Q: The target is RimM, a ribosome maturation factor from Ferrovibrio: MSGTLLLGVVIGAQGVRGEVKVKTFTADPESLGDYGPLQDAGATKTYPLKVLRLSKGDVVIARIKGVEDRNAAEAMKGTELYIQRSALPQAGDGEFYFADLVGLTAVMSGRVLGRVTAVHNYGAGDMLEVKTDSGRSAMVPFTDDAVPEVDLAAGRVTVEPAFWLGDPGTEEDRKAEAAERAAEQAGE

The starting nanobody, numbered sequentially, is: QVQLQESGGGLVQAGGSLRLSCAASEHTSSNTLMGWFRQAPGKEREFVAAIYWGNDGTYYADSVKGRFTISRDNAKRTQYLQMSSLKPEDTAVYYCAAIPLGSGGGRGRDSAYWGQGTQVTVSS

Here is the predicted structure of the unmutated complex.
């Protein structure tokens, strides 16, 4: 594990007074500012940040010191916000920081499926998003039954076959999946 | 304890439709994933469909996408599985499940709650 942990990314400006929207990777989005000064990956800049309110899902509205108008806030888009691991409390037994789950290899029945790309909460419990080599995403409920093993040292999670849930479909996603299935069938 | 009761199963011709219902004895928490699973003789239980309370997101096994629709009525504590274009391969006992999810980076440790099952038989 690196000595730093990604806790959030600025995704845009909010309003005209320098507030920013931040996608968070903390289990509680409103805790983003509670661990001490956030920083860039190299620790060459700090971003003193205060969460103002929850916006939607894992996104908060925040104020960053020195960011006072919309132009400054827009310039922050894409900024990654890190913390030193030493500034974080130790995760409890059987608990994981979302940022430690993102990037793990998902394995089912001994086969690599893809990688964890996100953890979603939506206010109703944790779900892992896994992106396969084909670029499709699937959801996995974060439970002992669905994810019997999380091995941070090996960089993997184990997923039970019964709990591999498809991504919520858009019409385009459903068409692409149907076309891929038809192409696989035709190539056999 | 939440108790789940399925209904609506039966015998149907291929190409036909059925609607399964699952009634809960009490409201489930907002951290609970509701879903349908099925088990054919000699096979492992497999996922069919789920609905996530947080955003009303729906999820389907590849084998049923486009044919099955999951929905819910919170006032009646009931979820539904509308099955259409049924195939003999859909023949199974269908189980309603309530799956308590984890939060705060911990895995949900409570076992899923399962109904008694309802038989669906699709004849050719």
């Amino acid at each position: 594990m690196s000595g730093t942990l990604l806790l959030g990314v600025v995704i845009g400006a909010q309003g005209v007074r320098g507030e920013v929207k931040v996608k968070t990777f903390t289990a509680d989005p409103e805790s983003l500012g509670d661990y001490g000064p956030l920083q860039d990956a190299g620790a060459t800049k700090t971003y003193p940040l205060k969460v103002l309110r929850l916006s939607k899902g894992d996104v908060v509205i925040a104020r960053i010191k020195g960011v006072e108008d919309r132009n400054a806030a827009e310039a922050m888009k894409g900024t990654e916000l890190y913390i030193q691991r030493s500034a974080l409390p130790q995760a409890g037994d059987g608990e994981f920081y979302f940022a430690d789950l993102v990037g793990l290899t998902a394995v089912m029945s001994g086969r690599v499926l893809g990688r964890v790309t996100a953890v979603h909460n939506y206010g109703a419990g944790d779900m892992l998003e896994v992106k396969t080599d084909s670029g499709r995403s699937a959801m996995v409920p974060f439970t002992d039954d669905a994810v019997p093993e999380v091995d941070l040292a090996a960089g993997r999670v184990t997923v039970e076959p019964a709990f591999w849930l498809g991504d919520p479909g858009t019409e385009e996603d459903r068409k692409a999946e149907a076309a891929e299935r038809a192409a696989e069938q035709a190539g056999e | 304890q939440v108790q789940l009761q399925e209904s609506g199963g039966g015998l149907v011709q291929a190409g036909g439709s059925l609607r399964l219902s699952c009634a809960a004895s009490e409201h489930t928490s907002s951290n609970t994933l509701m879903g349908w699973f099925r088990q054919a003789p000699g096979k492992e239980r497999e996922f069919v469909a789920a609905i996530y309370w947080g955003n009303d997101g729906t999820y389907y096994a590849d084998s049923v996408k486009g044919r099955f629709t999951i929905s819910r009525d919170n006032a009646k504590r009931t979820q539904y599985l509308q099955m259409s274009s049924l195939k003999p391969e859909d023949t199974a006992v269908y189980y309603c499940a309530a799956i308590p999810l984890g939060s705060g980076g911990g895995r949900g440790r409570d076992s899923a709650y399962w109904g008694q099952g309802t038989q669906v038989t699709v004849s050719s």

A: The structures and binding effects here are all computed, so treat them as informed guesses rather than measurements.

Q: Binder Leu33 rests on target Pro141, Ile99 on target Phe163, and Ser111 grazes target Asp145. Which direction does binding move with L33V, I99V and S111K?

A: Downward, by prediction, and no reliable pose emerges. The shorter valines may leave hydrophobic contacts underfilled. The starting design stays.

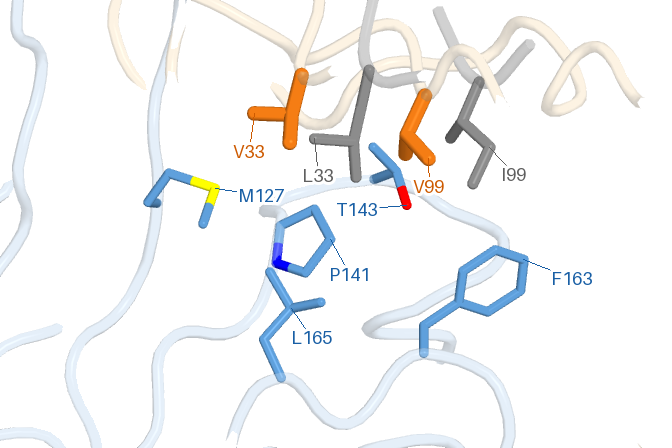
I99V and L33V near target Pro141 and Phe163, with old side chains gray, new ones orange and target residues blue. The close-ups each come from a single predicted structure, whose polar contacts are dashed; some don't hold up in repeat predictions, and the text doesn't count them.

Q: Asn31 and Tyr52 hydrogen-bond to the backbone of the target's Asn121–Gly125 loop, Tyr52 also lies against target Tyr122 and Met127, and Ala50 brushes target Leu165. Do N31S, A50V and Y52R favour binding?

A: They are predicted to disfavour it strongly, leaving the placement uncertain. Arginine's charge may suit that largely nonpolar patch poorly.

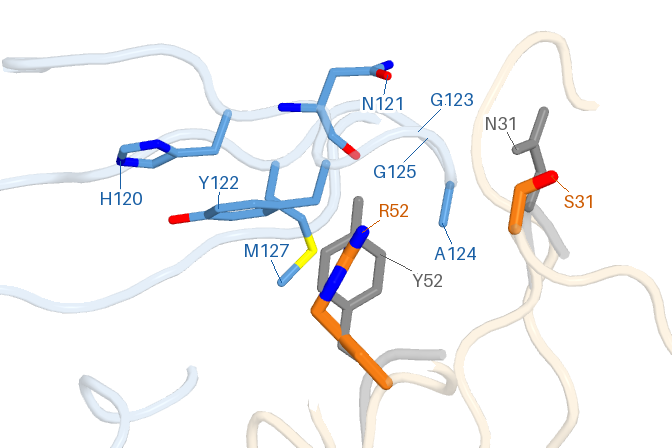
Y52R and N31S, overlaid on the earlier pose, near target Tyr122, Ala124 and Gly125.

Q: Asn55 touches target Tyr122, Leu101 meets target Gly125, Met127 and Pro141, and Gly106 skims target Glu95. Would ordering N55D, L101I and G106K give me a better binder?

A: Yes, a better predicted binder, and all three carry forward. Asp55 adds a salt bridge to target Arg174, Lys106 lies against target Glu95, and Ile101 trades target Met127 for Asp126. Complementary charges may help, though no mutation is tested alone.

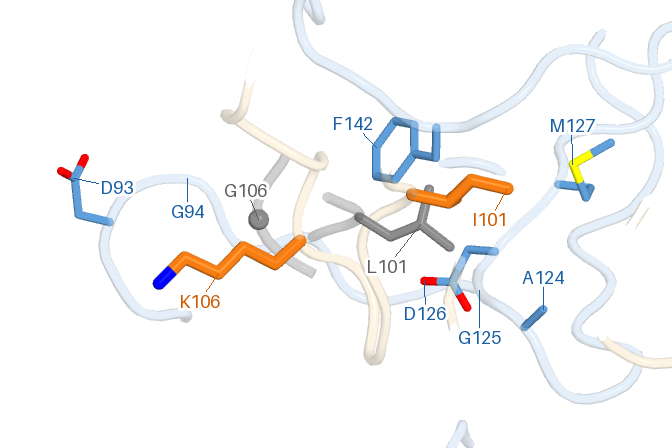
L101I and G106K near target Gly94, Asp126 and Met127.

Q: Tyr52 still packs and hydrogen-bonds along the target's Asn121–Gly125 loop, Gly57 grazes target Arg174 and Arg181, and Gly102 bonds backbone to backbone with target Asp126 and Phe142. Do Y52G, G57I and G102P damage binding?

A: They don't; predicted binding improves, and this becomes the best design so far. Gly52 gives up nearly all the tyrosine's contacts, but Ile57 settles against target Tyr122 and Pro168, perhaps compensating. Pro102 keeps only the Asp126 bond and may stiffen CDR3.

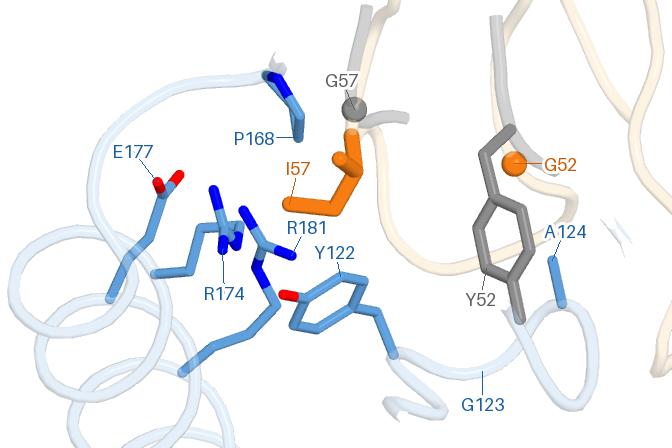
Y52G and G57I near target Tyr122, Ala124 and Pro168.

Q: Leu33 now only brushes target Pro141 and its surroundings, and Gly104's backbone bonds to target Asp126. Arg107 lies along target Phe142, Val147 and Val150 and forms a salt bridge with target Asp144. Are L33Y, G104Y and R107D likely to make the binder stickier?

A: No, it is expected to be far less sticky, with no dependable pose. Aspartate at 107 would probably repel target Asp144, and the tyrosines may crowd the interface.

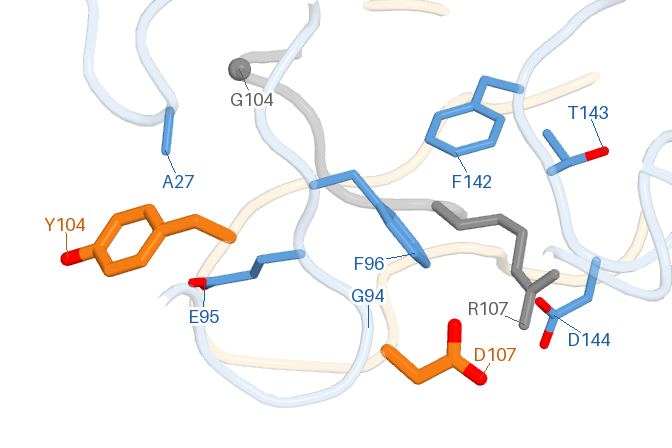
R107D and G104Y, overlaid on the earlier pose, near target Phe96, Phe142 and Asp144.

Q: Thr32 grazes target Ala124, Asp55 touches target Tyr122 and bonds to target Gly123's backbone, and Gly108 makes backbone bonds with target Phe142 and Asp144. Are T32W, D55M and G108A likely to strengthen binding?

A: No, the model has them weakening it greatly. Trp32 gains nothing, Met55 reaches target Lys56 but loses the Gly123 bond, and Ala108 loses the Phe142 bond. The added packing apparently cannot replace those hydrogen bonds.

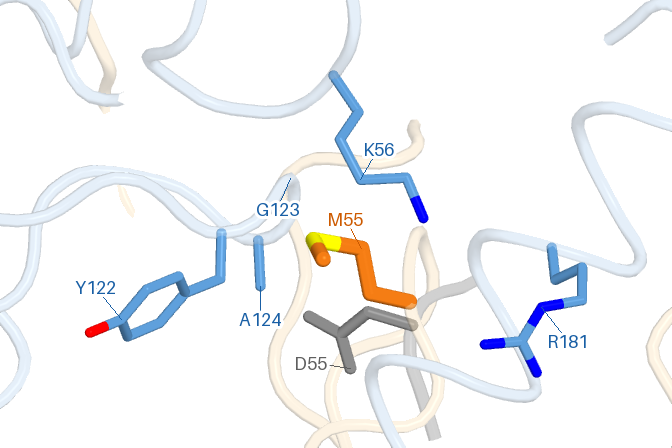
D55M near target Lys56, Tyr122 and Gly123.

Q: Leu33 sits lightly by target Pro141 and Leu165, Asp55 by target Tyr122 and Gly123, and Lys106 against target Glu95. Which way does binding move with L33E, D55N and K106R?

A: Sharply downward in the prediction, with no trustworthy pose. Two changes are conservative, so a likely suspect is Glu33, a charge in nonpolar surroundings.

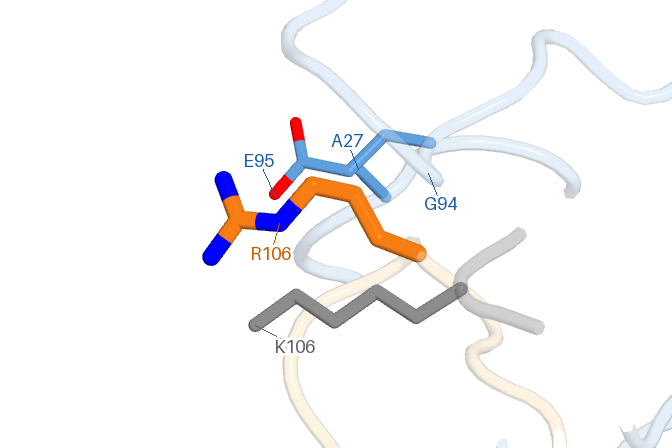
K106R, overlaid on the earlier pose, near target Gly94 and Glu95.

Q: Ile57 contacts target Tyr122 and Pro168, Ile101 fits against target Gly125, Asp126, Pro141 and Thr143, and Gly104 bonds to target Asp126. Do I57L, I101Y and G104F favour or disfavour binding?

A: They heavily disfavour modelled binding, and the pose becomes unreliable. Two aromatic rings may be too much where CDR3 runs so close to the target.

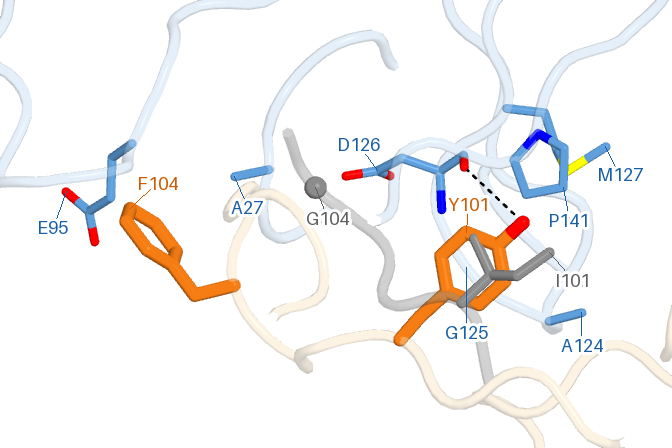
I101Y and G104F near target Gly125, Asp126 and Pro141.

Q: Gly105's backbone bonds to target Phe96 and Asp126, Lys106 meets target Glu95, and Arg107 pairs with target Asp144. Would G105W, K106L and R107L give me a better binder?

A: No, a much worse predicted binder, without a credible placement. Two positive charges disappear from beside acidic target residues, and tryptophan may not fit where glycine did.

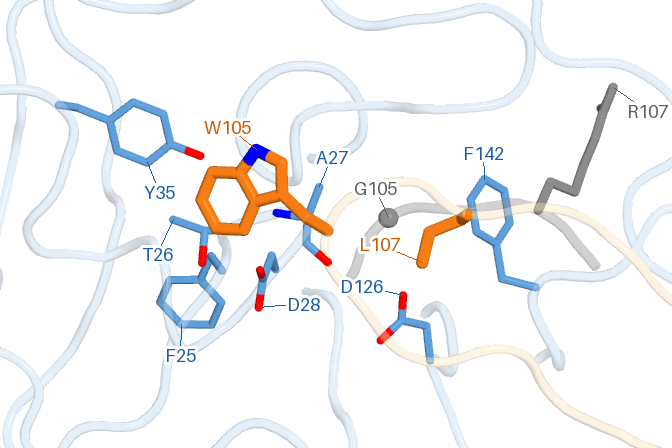
R107L and G105W, overlaid on the earlier pose, near target Ala27, Asp126 and Phe142.

Q: Gly54 has no regular contact, Ser103 hydrogen-bonds to target Asn121, and Gly108 to target Phe142 and Asp144. Do G54V, S103N and G108Y damage binding?

A: They do; computed binding suffers. Val54 just reaches target Gly123 and Asn103 keeps the Asn121 bond, but Tyr108 loses both backbone bonds, which plausibly outweighs small gains elsewhere.

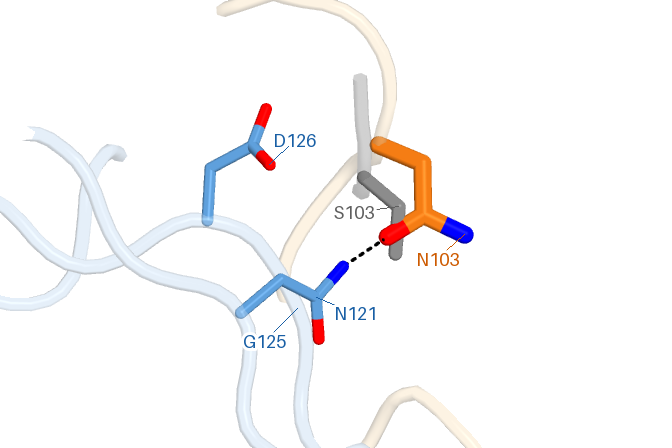
S103N near target Asn121, Gly125 and Asp126.

Q: Thr28 and Ser30 have no consistent target contact, and Ala112's backbone bonds to target Asp145. Are T28L, S30L and A112I likely to make the binder stickier?

A: Yes, likely stickier by prediction, making this the best design so far. Ile112 packs against target Asp145 and Phe163 in place of that bond, and the extra hydrophobic contact may explain the gain. Leu30 skims target Gly123 and Ala124, Asn31 regains contact with target Ala124, and Leu28 stays unengaged.

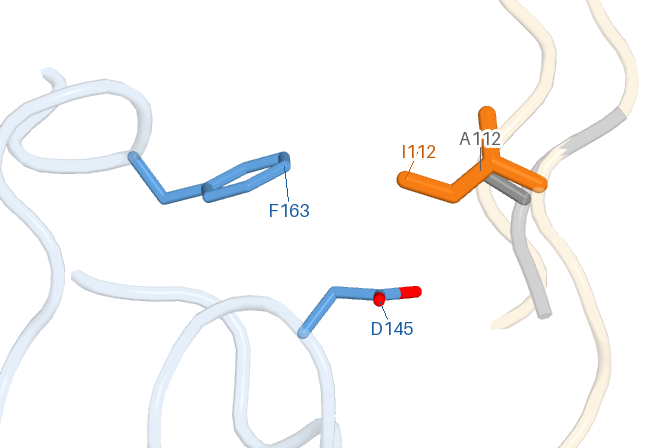
A112I near target Asp145 and Phe163.

Q: Leu30 grazes target Gly123 and Ala124, Leu33 target Pro141 and Leu165, and Thr58 target Pro168. Are L30I, L33F and T58I likely to strengthen binding?

A: No, they are predicted to weaken it considerably. The isoleucines add little. Phe33 presses on target Ala124 and Met127, while binder Asn31 and Thr32 lose their hold on target Ala124, and Ile57 loses target Pro168. The ring may be pushing its neighbours away.

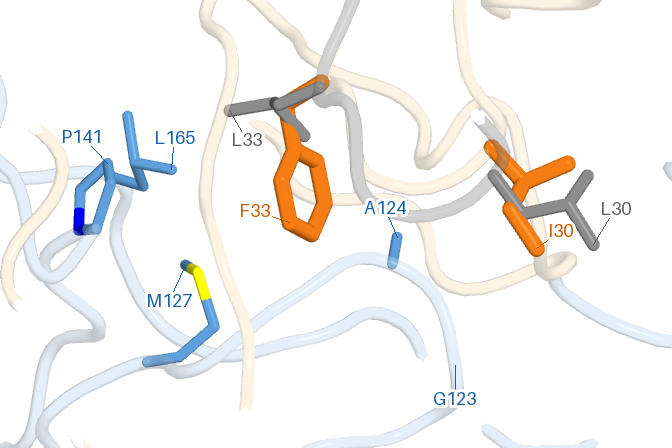
L33F and L30I near target Gly123, Ala124 and Met127.

Q: Ile57 rests on target Tyr122 and Pro168, Gly108 bonds to target Phe142 and Asp144, and Arg109 brushes target Asp93, Gly94 and Asp144. Where does binding go with I57D, G108H and R109T?

A: Downward, the model says. Thr109 meets target Thr143 and His108 hydrogen-bonds to target Asp144, but the glycine's backbone pairing is gone and Asp57 hardly reaches target Tyr122. Either loss could matter.

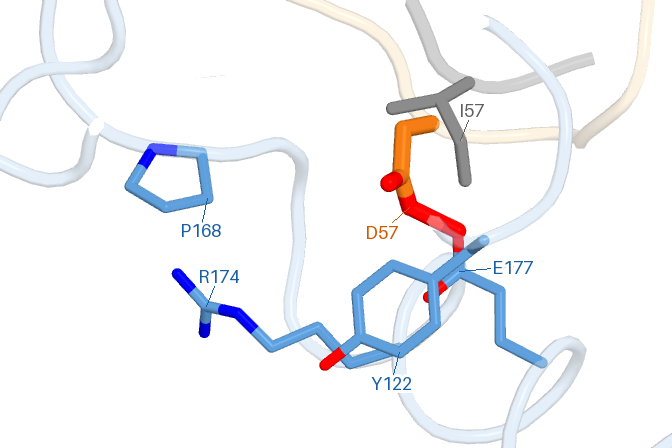
I57D near target Tyr122 and Pro168.

Q: Pro102 and Gly104 bond through their backbones to target Asp126, and Arg109 lightly touches target Asp93 and Asp144. Do P102Y, G104M and R109N favour binding?

A: They disfavour predicted binding. Both Asp126 bonds survive, Met104 adds contact with target Ala27 and Asp28, and Asn109 still grazes target Asp144. The contacts don't explain the decline.

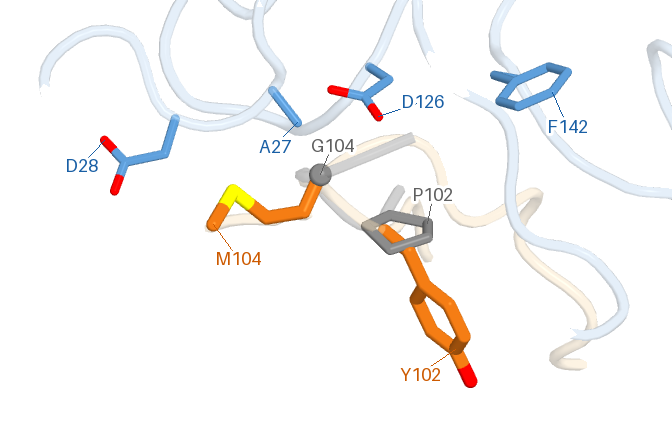
G104M and P102Y near target Ala27, Asp28 and Asp126.

Q: Leu30 skims target Gly123 and Ala124, Ser103 bonds to target Asn121, and Gly108 to target Phe142 and Asp144. Would L30I, S103N and G108N give me a better binder?

A: No, a far worse one by prediction. Ile30 sits much as leucine did, but Asn103 loses the Asn121 bond and Asn108 the Phe142 bond. Asn103 kept its bond in an earlier candidate, so position 108 is the more consistent suspect.

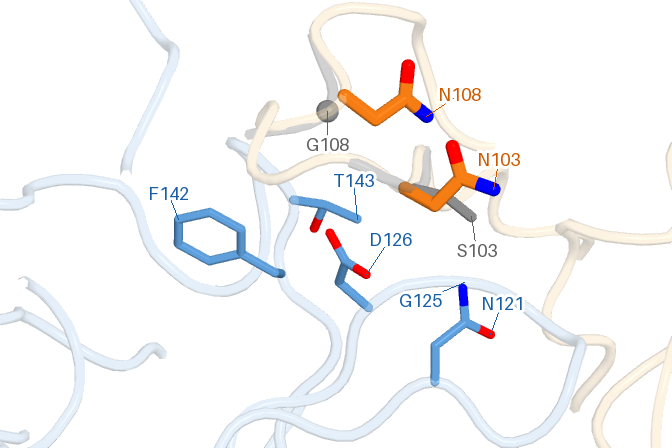
G108N and S103N near target Asn121 and Phe142.

Q: Arg107 stretches along target Phe142 to Val150 and pairs with target Asp144, Gly108 bonds to target Phe142 and Asp144, and Ile112 contacts target Asp145 and Phe163. Do R107S, G108N and I112L damage binding?

A: They do; modelled binding suffers. Leu112 preserves its contacts, but Ser107 holds only target Gly94 and Asn108 scarcely touches target Asp144. This stretch of CDR3 seems to lose its anchor.

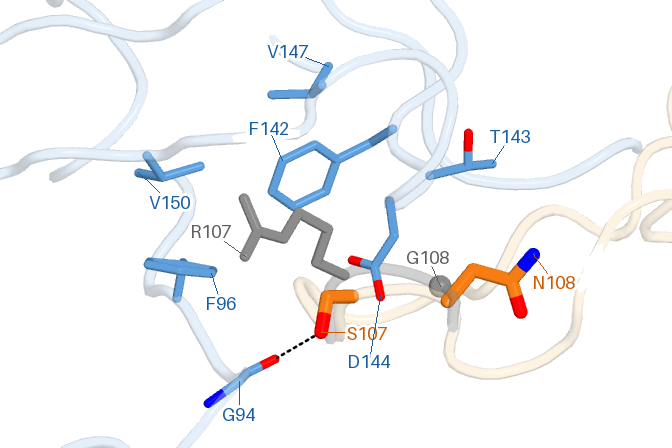
R107S and G108N near target Gly94, Phe142 and Asp144.

Q: Which design is best overall?

A: The one carrying T28L, S30L, Y52G, N55D, G57I, L101I, G102P, G106K and A112I. It has a confidently modelled interface and is predicted to bind far better than the start: QVQLQESGGGLVQAGGSLRLSCAASEHLSLNTLMGWFRQAPGKEREFVAAIGWGDDITYYADSVKGRFTISRDNAKRTQYLQMSSLKPEDTAVYYCAAIPIPSGGKRGRDSIYWGQGTQVTVSS

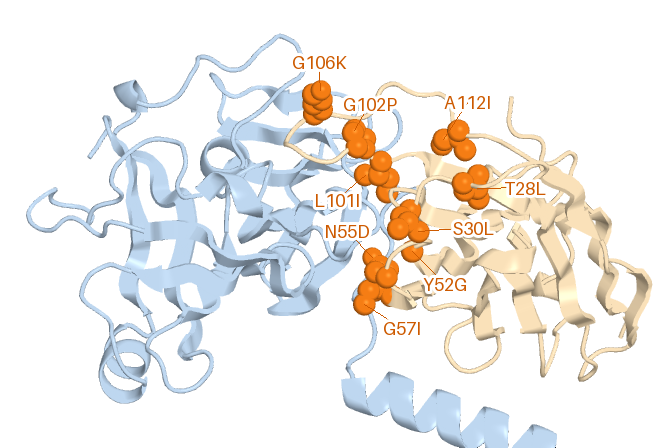
The final complex, with the target pale blue, the binder pale orange and side chains that differ from the start as orange spheres.

Q: What does this target want from a binder?

A: The predictions favour a CDR3 whose backbone can hydrogen-bond to target Phe96, Asp126, Phe142 and Asp144, with glycines at binder positions 104, 105 and 108. Arg107 supplies both a long side chain for packing and a charge for target Asp144, while Lys106 suits target Glu95.

They also favour hydrophobic cover. Binder Phe37, Ile99 and Ile112 meet target Phe163, Phe47 and Tyr59 meet target Leu165, Ile101 meets target Pro141, and Ile57 meets target Tyr122 and Pro168. Small polar side chains supply hydrogen bonds, Asp55 to target Ala124's backbone and Ser103 to target Asn121, whereas tyrosine at 52 is dispensable.

They argue against replacing those CDR3 glycines, Arg107 or Leu33, since every candidate doing so fares worse. Mutations always come in threes, however, so each position's role remains an inference.